The target is a winged helix-turn-helix transcriptional regulator from Bacillota: MTDTVTDHFDERELQVLKLLADDPVYTSFVLAEKLSLIRKTIALRLKSLKEKGLIERIGSDRKGYWNIK

The starting antibody Fv, numbered sequentially along each chain, is: VH: EVQLVESGGGLVQPGRSLRLSCTASGFTDRIQITDWVRQAPGKGLEWVAEIISVRGVTHTEYAESVKGRFTISRDDSKSIVYLQMNSLRTEDTALYYCTRKRNEYTGGRLRRRDPVWGKGTTVTVSS VL: DIQMTQSPSSVSASVGDRVTITCRASQSIGNNLNWYQQKPGKAPKLLIYKASNLQSGVPSRFSGSGSGTDFTLTISSLQPEDFASYFCQQAFLFTITFGGGTKVEME

Predicted starting complex, target first:
């Protein structure tokens, strides 16, 4: 069975993914602080990673974590 | 039990090549971040290269001192990360470690584990 | 690349002494700094992650502080097993940089 989730993601998305690998409970607020970005930009990158099937949210937005698929 | 084992070191002349292997066992993380770190005799630690693997897609990074000469790669079927070292110089003489980060998640609780390091493999570049 | 300047390069100390080691980053790295201990012939051992968090199993006499560019590792009361080399490490984005190291040796 071939993996068709994603063949590509850019450096900006990889930065987020690497931070989530370091700590999957980082919130969008913490990610924004670490990358010196506004939270809307982080939210868009998380959405893109989720749409590409690279991450999924486990639990609630406040108490959950990001699982790397 | 997780383990990293480096191999492939040896004595070579300047300008020659070596390929190091880092054989991993027992890891279950879906993202794999593996680094080569070297230490010259009596000196400090120097990061060399990193390979990030997610779902078979890889990304690599290199220290400026090795860019263009070294290539990090992996073989998913054998859980091996390679460091191909071309155009070796005397300043590349060092003990080469591979290392990986490790976390555990149980019921949503994160447990940060010690990074795993191998014992290293020695590369000596001398005339 | 981000440069890490670690000082001092060595310190002579006695059991019971307070030892302070500093690292300065060439640009802000937030709290993305780790501290490692290394004994001769052994791989480095993680002591402190994210500037101030004590790794599991590390004695409470070790502490880390700082953010941005200036960071400190403190050993509050040096023990015989603490004579070793210490390295800071930044690992914020895609590059990793170690400080030059500090050798803590018996006076």
């Amino acid at each position: 069975m071939t993996d068709t989730v994603t063949d590509h993601f850019d450096e900006r998305e990889l930065q987020v993914l690497k931070l989530l690998a370091d700590d999957p409970v980082y919130t969008s607020f913490v990610l924004a602080e670490k990358l010196s970005l506004i939270r809307k930009t982080i939210a868009l990158r998380l959405k893109s990673l989720k749409e590409k099937g690279l991450i999924e949210r486990i639990g609630s937005d406040r108490k959950g974590y990001w699982n790397i698929k | 039990e997780v383990q990293l084992v480096e191999s492939g070191g040896g004595l070579v002349q300047p300008g020659r090549s070596l390929r190091l292997s880092c054989t991993a066992s027992g890891f279950t993380d879906r993202i794999q971040i593996t680094d080569w770190v070297r230490q010259a005799p009596g000196k400090g630690l120097e990061w060399v290269a990193e390979i990030i693997s997610v779902r078979g897609v890889t990304h690599t990074e290199y220290a400026e001192s090795v860019k263009g000469r070294f290539t990090i790669s992996r073989d998913d079927s054998k859980s091996i990360v390679y460091l191909q070292m071309n155009s070796l110089r005397t300043e590349d003489t060092a003990l080469y470690y591979c290392t990986r980060k490790r976390n555990e998640y149980t019921g949503g609780r994160l447990r940060r584990r010690d990074p795993v390091w191998g014992k290293g493999t020695t590369v000596t570049v001398s005339s | 690349d981000i440069q890490m300047t670690q000082s001092p390069s060595s310190v002579s100390a006695s059991v019971g002494d307070r030892v302070t080691i500093t690292c300065r980053a060439s640009q802000s790295i937030g709290n993305n700094l780790n501290w490692y201990q290394q004994k001769p012939g052994k791989a480095p051992k993680l002591l402190i992650y994210k500037a101030s968090n004590l790794q599991s199993g590390v004695p409470s006499r070790f502490s880390g502080s700082g953010s941005g560019t200036d960071f400190t590792l403190t050993i509050s009361s040096l023990q015989p097993e603490d004579f070793a080399s210490y390295f800071c490490q930044q690992a914020f984005l895609f590059t990793i940089t170690f400080g030059g190291g500090t050798k803590v040796e018996m006076e």

Every structure and change in binding here is a computer prediction, not a laboratory measurement.

The first trial puts tyrosine in place of heavy-chain Val54, which rests against target Leu17. This substitution is expected to raise affinity, and it gives us the current lead. The tyrosine keeps that contact, reaches target Phe9, Leu14, Leu54, Ile68 and Lys69, and hydrogen-bonds to the Lys69 backbone. Its ring probably covers a largely hydrophobic patch that valine is too short to span.

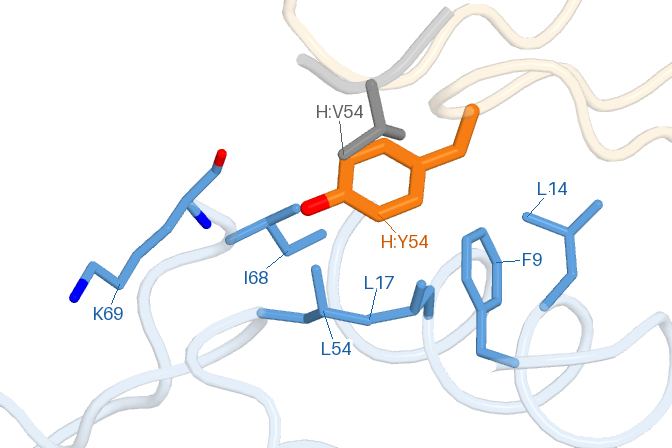
Tyrosine (orange) in place of heavy-chain Val54 (gray), with target Phe9, Leu14, Leu17, Leu54, Ile68 and Lys69 in blue. These views use one predicted model apiece and draw its polar contacts as dashes; the discussion ignores those that don't recur across predictions.

Next comes glycine in place of light-chain Phe92, which touches target Glu33 and hydrogen-bonds through its backbone to target Lys34. Here's the takeaway: predicted binding holds steady, and we keep phenylalanine. Glycine loses both contacts and only grazes target Lys18, so the ring seems dispensable in this setting.

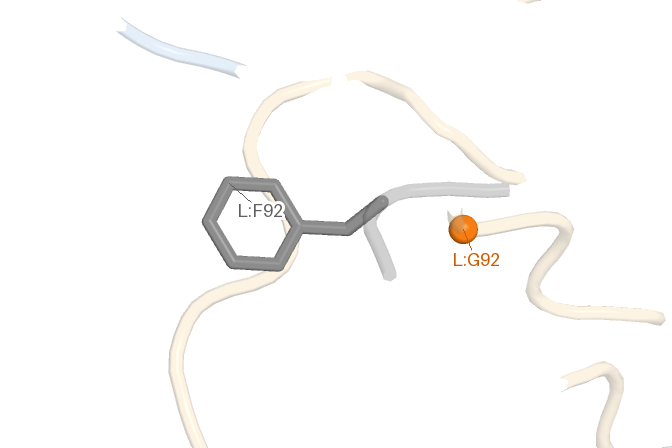
Glycine in place of light-chain Phe92, with the old binder overlaid on the new pose and no target residue near enough to draw.

Now take tryptophan in place of heavy-chain Val57, which lies against target Phe9, Asp10 and Leu14. Following this substitution, the antibody is predicted to bind less tightly than the current lead. Tryptophan touches target Thr6 and Phe9 but gives up Asp10 and Leu14, suggesting that it is too bulky to settle where valine does.

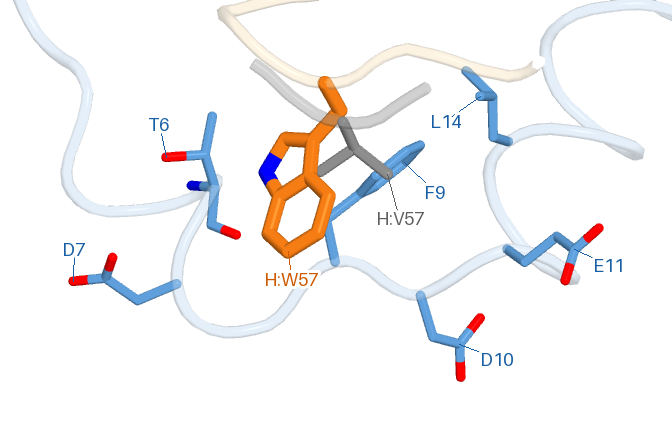
Tryptophan in place of heavy-chain Val57, with target Thr6, Phe9, Asp10 and Leu14 among the residues shown.

The next trial pairs glutamine in place of heavy-chain Lys101 with asparagine in place of light-chain Leu93. The lysine forms a salt bridge with target Asp22 but sits near the like charge of target Lys18; the leucine has no consistent contact. This variant is predicted to be affinity-enhancing, and both substitutions join the current lead.

Glutamine just brushes target Asp22, while asparagine hydrogen-bonds to the backbone of target Lys34 and, through its own backbone, to target Lys18. Reduced repulsion and added hydrogen bonds could both help, but we cannot divide the credit.

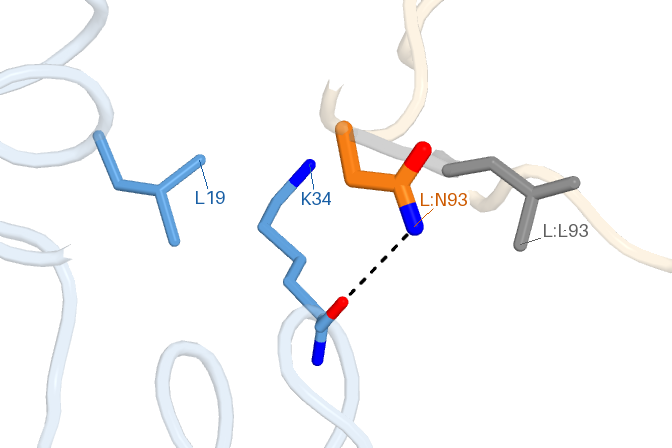
Asparagine in place of light-chain Leu93, with target Leu19 and Lys34.

We turn to tyrosine in place of heavy-chain Asn103, which hydrogen-bonds to the backbone of target Ala21. In our calculations, this is predicted to leave binding essentially unchanged, so asparagine stays. Tyrosine leans on target Ala21 and Asp22 and hydrogen-bonds to the latter, apparently an even trade.

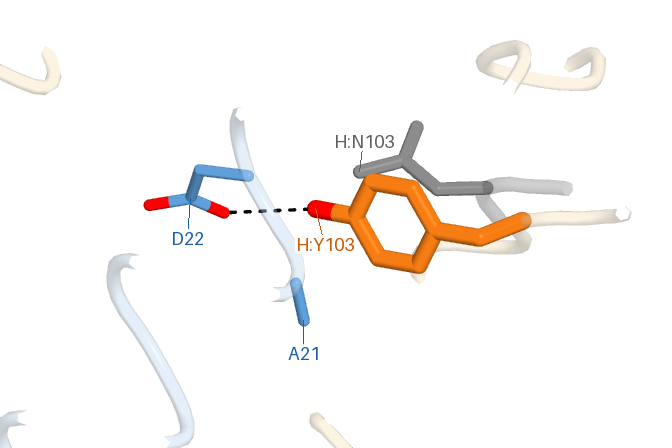
Tyrosine in place of heavy-chain Asn103, with target Ala21 and Asp22.

What about glutamine in place of light-chain Asn32, which hydrogen-bonds to target Tyr26 and Lys34? This substitution is expected to lower affinity. Glutamine holds only Tyr26, and light-chain Lys50 loses its own bond to that residue. The amide is the same, but an extra methylene probably positions it poorly for bridging both partners.

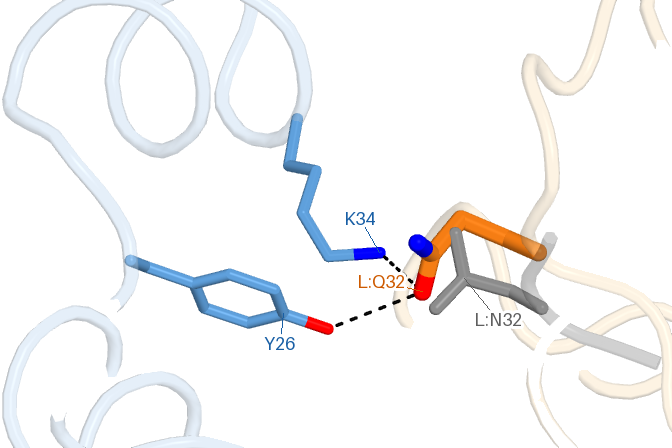
Glutamine in place of light-chain Asn32, with target Tyr26 and Lys34.

In the heavy chain, we next have tyrosine in place of Glu50 and leucine in place of Gly56. In the current lead, the glutamate only skims target Lys18, and the glycine has no regular partner. The takeaway for this pair: predicted binding deteriorates sharply. Neither new residue makes a lasting target contact. Removing a negative charge near target Lys18 may be costly, or the loop may need glycine's backbone freedom; this trial cannot separate the two.

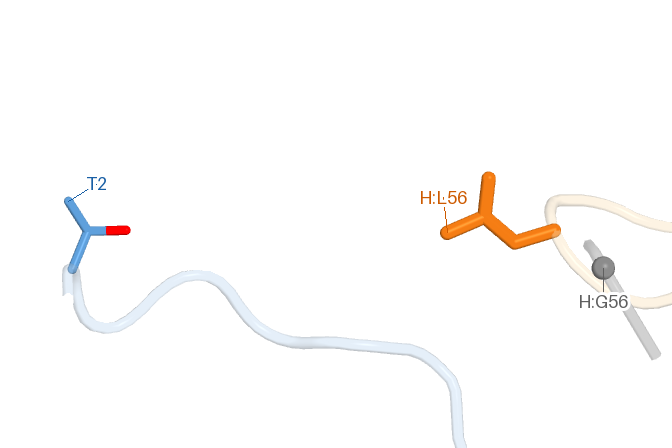
Leucine in place of heavy-chain Gly56, with target Thr2.

Another heavy-chain pair puts glutamine in place of Ile52 and lysine in place of Arg55. The isoleucine sits against target Leu14 and Lys18. The arginine touches target Val5 and Leu54 and hydrogen-bonds to the backbone of target Lys69. Following these substitutions, the antibody is predicted to bind far less tightly.

Glutamine keeps the same neighbours, whereas lysine retains only target Leu54. A polar amide against a hydrophobic surface could be responsible, as could the loss of arginine's reach and hydrogen bond.

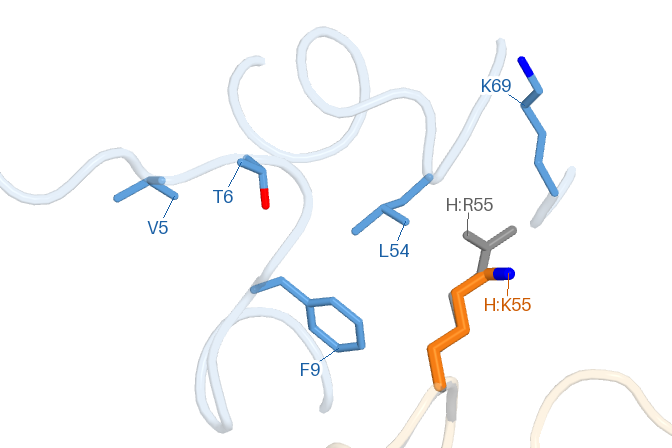
Lysine in place of heavy-chain Arg55, with target Val5, Thr6, Phe9, Leu54 and Lys69.

Then comes serine in place of light-chain Phe92, which now lies against target Lys34 and bonds to it through its backbone. Our calculations predict weaker binding. Serine scarcely reaches that lysine, and light-chain Asn93 loses its bond to the lysine's backbone. Since glycine is tolerated here in an earlier background, losing the ring is an incomplete explanation, and the contacts do not settle the difference.

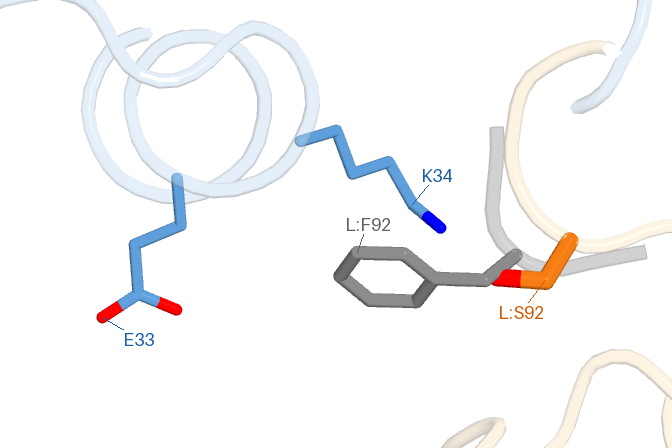
Serine in place of light-chain Phe92, with target Glu33 and Lys34.

Along the same loop, consider methionine in place of light-chain Phe94, which nestles against target Gln15, Lys18, Leu19 and Leu35. This variant is predicted to be affinity-preserving, and the current lead stands. Methionine meets the same residues, so a flexible hydrophobic side chain appears able to replace the ring. Light-chain Asn93 loses its hydrogen bonds here, which cautions us against treating them as essential.

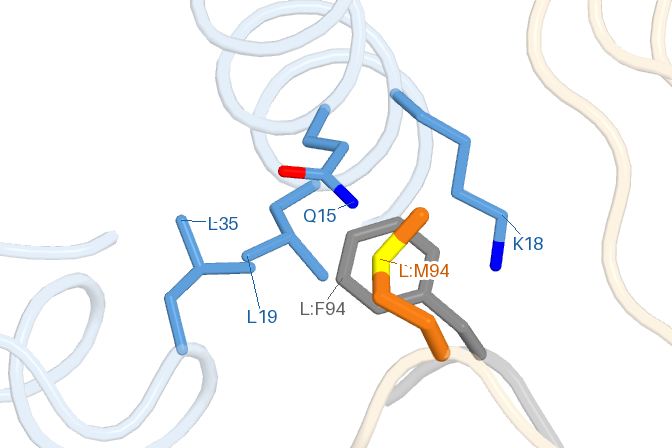
Methionine in place of light-chain Phe94, with target Gln15, Lys18, Leu19 and Leu35.

Now we have valine in place of heavy-chain Ile52, the residue against target Leu14 and Lys18. This substitution is expected to raise affinity, and it enters the current lead. Valine keeps both contacts with one carbon fewer, and heavy-chain Tyr54 picks up contact with target Lys69. The smaller branched side chain may let the loop seat more comfortably.

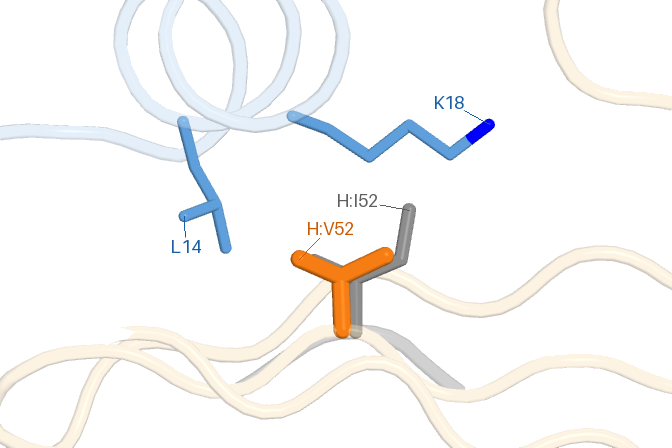
Valine in place of heavy-chain Ile52, with target Leu14 and Lys18.

The next trial puts alanine in place of heavy-chain Val52, which touches those same target residues. Here's the takeaway: modelled binding deteriorates, so valine stays. Alanine hardly reaches target Leu14 or Lys18, and heavy-chain Tyr54 slips away from target Lys69. A lone methyl group probably leaves the space underfilled.

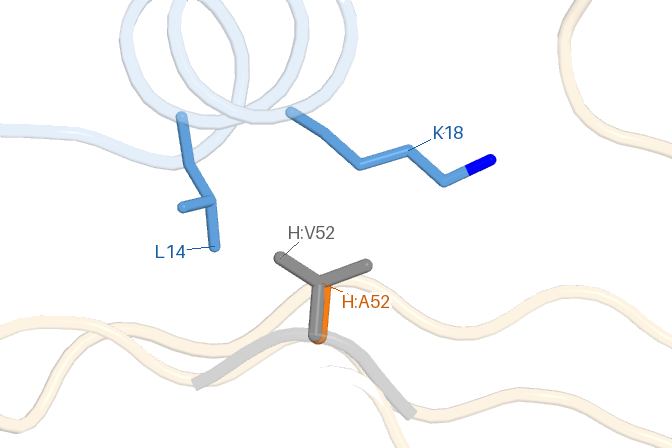
Alanine in place of heavy-chain Val52, with target Leu14 and Lys18.

Then methionine in place of heavy-chain Val52 comes with arginine in place of light-chain Ala91. The valine contacts target Leu14 and Lys18, while the alanine has no persistent contact. With both substitutions, the antibody is predicted to bind much less tightly. Methionine adds target Leu17 to valine's contacts, and arginine brings a positive charge close to target Lys18. Repulsion is a plausible cause, though crowding by methionine could contribute.

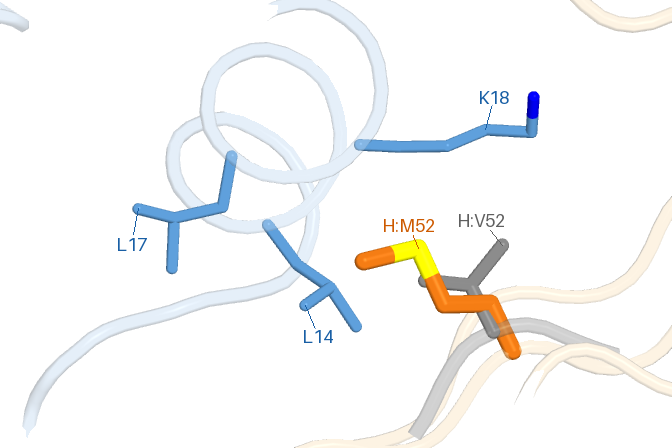
Methionine in place of heavy-chain Val52, with target Leu14, Leu17 and Lys18.

Within the heavy chain, leucine in place of Val52 is paired with tyrosine in place of Leu110. Valine again starts against target Leu14 and Lys18, and Leu110 lightly brushes target Asp22 and Pro24. In our calculations, the pair is predicted to weaken binding greatly. The new leucine keeps valine's partners and the tyrosine rests on target Pro24, so the contacts do not explain the drop. Leucine's different branching might fit poorly, but neither substitution is tested alone.

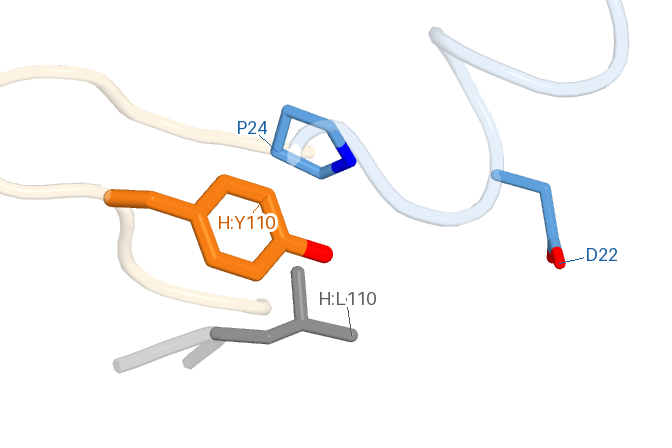
Tyrosine in place of heavy-chain Leu110, with target Asp22 and Pro24 and the old binder overlaid on the new pose.

Now take lysine in place of heavy-chain Tyr54, together with leucine in place of light-chain Phe92. The tyrosine covers target Phe9, Leu17, Leu54, Ile68 and Lys69 and hydrogen-bonds to the Leu54 backbone. The phenylalanine touches target Glu33 and Lys34, bonding to the latter through its own backbone. This variant is predicted to be affinity-preserving and does not replace the current lead.

Lysine still lies along target Phe9 and Leu17 and bonds to the backbone of target Lys69, while leucine keeps the bond to target Lys34. Lysine's long hydrocarbon stem and polar tip may partly imitate tyrosine, although the two substitutions could also offset each other.

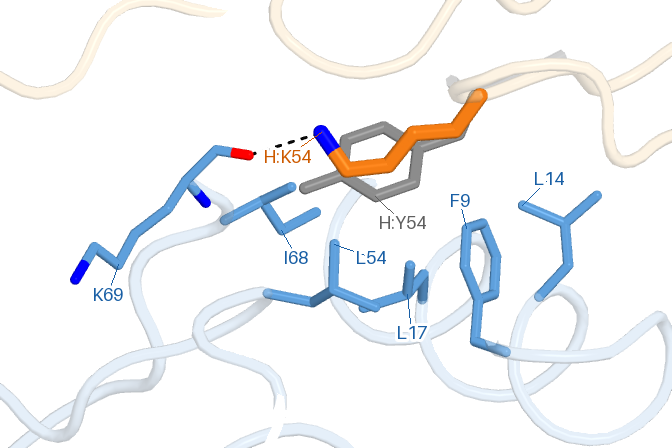
Lysine in place of heavy-chain Tyr54, with target Phe9, Leu14, Leu17, Leu54, Ile68 and Lys69.

The best design overall carries heavy-chain Val52, Tyr54 and Gln101 with light-chain Asn93. It is predicted to bind far better than the start, and its interface is modelled with moderate confidence.

Its sequence is: VH: EVQLVESGGGLVQPGRSLRLSCTASGFTDRIQITDWVRQAPGKGLEWVAEIVSYRGVTHTEYAESVKGRFTISRDDSKSIVYLQMNSLRTEDTALYYCTRQRNEYTGGRLRRRDPVWGKGTTVTVSS VL: DIQMTQSPSSVSASVGDRVTITCRASQSIGNNLNWYQQKPGKAPKLLIYKASNLQSGVPSRFSGSGSGTDFTLTISSLQPEDFASYFCQQAFNFTITFGGGTKVEME

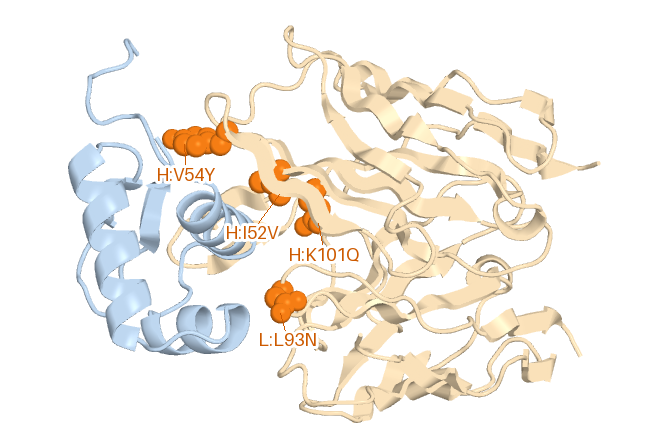
The whole final complex, with the target pale blue, the binder pale orange and side chains that differ from the start as orange spheres.

So what does this target want? Along its hydrophobic surface of Phe9, Leu14, Leu17 and Leu54, the predictions favor a closely fitted heavy-chain loop. That means valine at 52, ahead of isoleucine or alanine, a long side chain with a polar tip such as tyrosine at 54, and compact valine over tryptophan at 57. Heavy-chain Arg55 and Gly56 look worth keeping, though that evidence comes from paired substitutions.

Around target Lys18, the predictions favor keeping heavy-chain Glu50, its salt-bridge partner in the best design, and avoiding positive charge at heavy-chain 101 and light-chain 91, again on paired evidence. Near target Tyr26 and Lys34, they favor short amides at light-chain 32 and, less certainly, 93, and they disfavor serine at light-chain 92. Against target Leu19 and Leu35, they favor keeping a sizeable hydrophobic side chain at light-chain 94, where phenylalanine and methionine serve about equally well.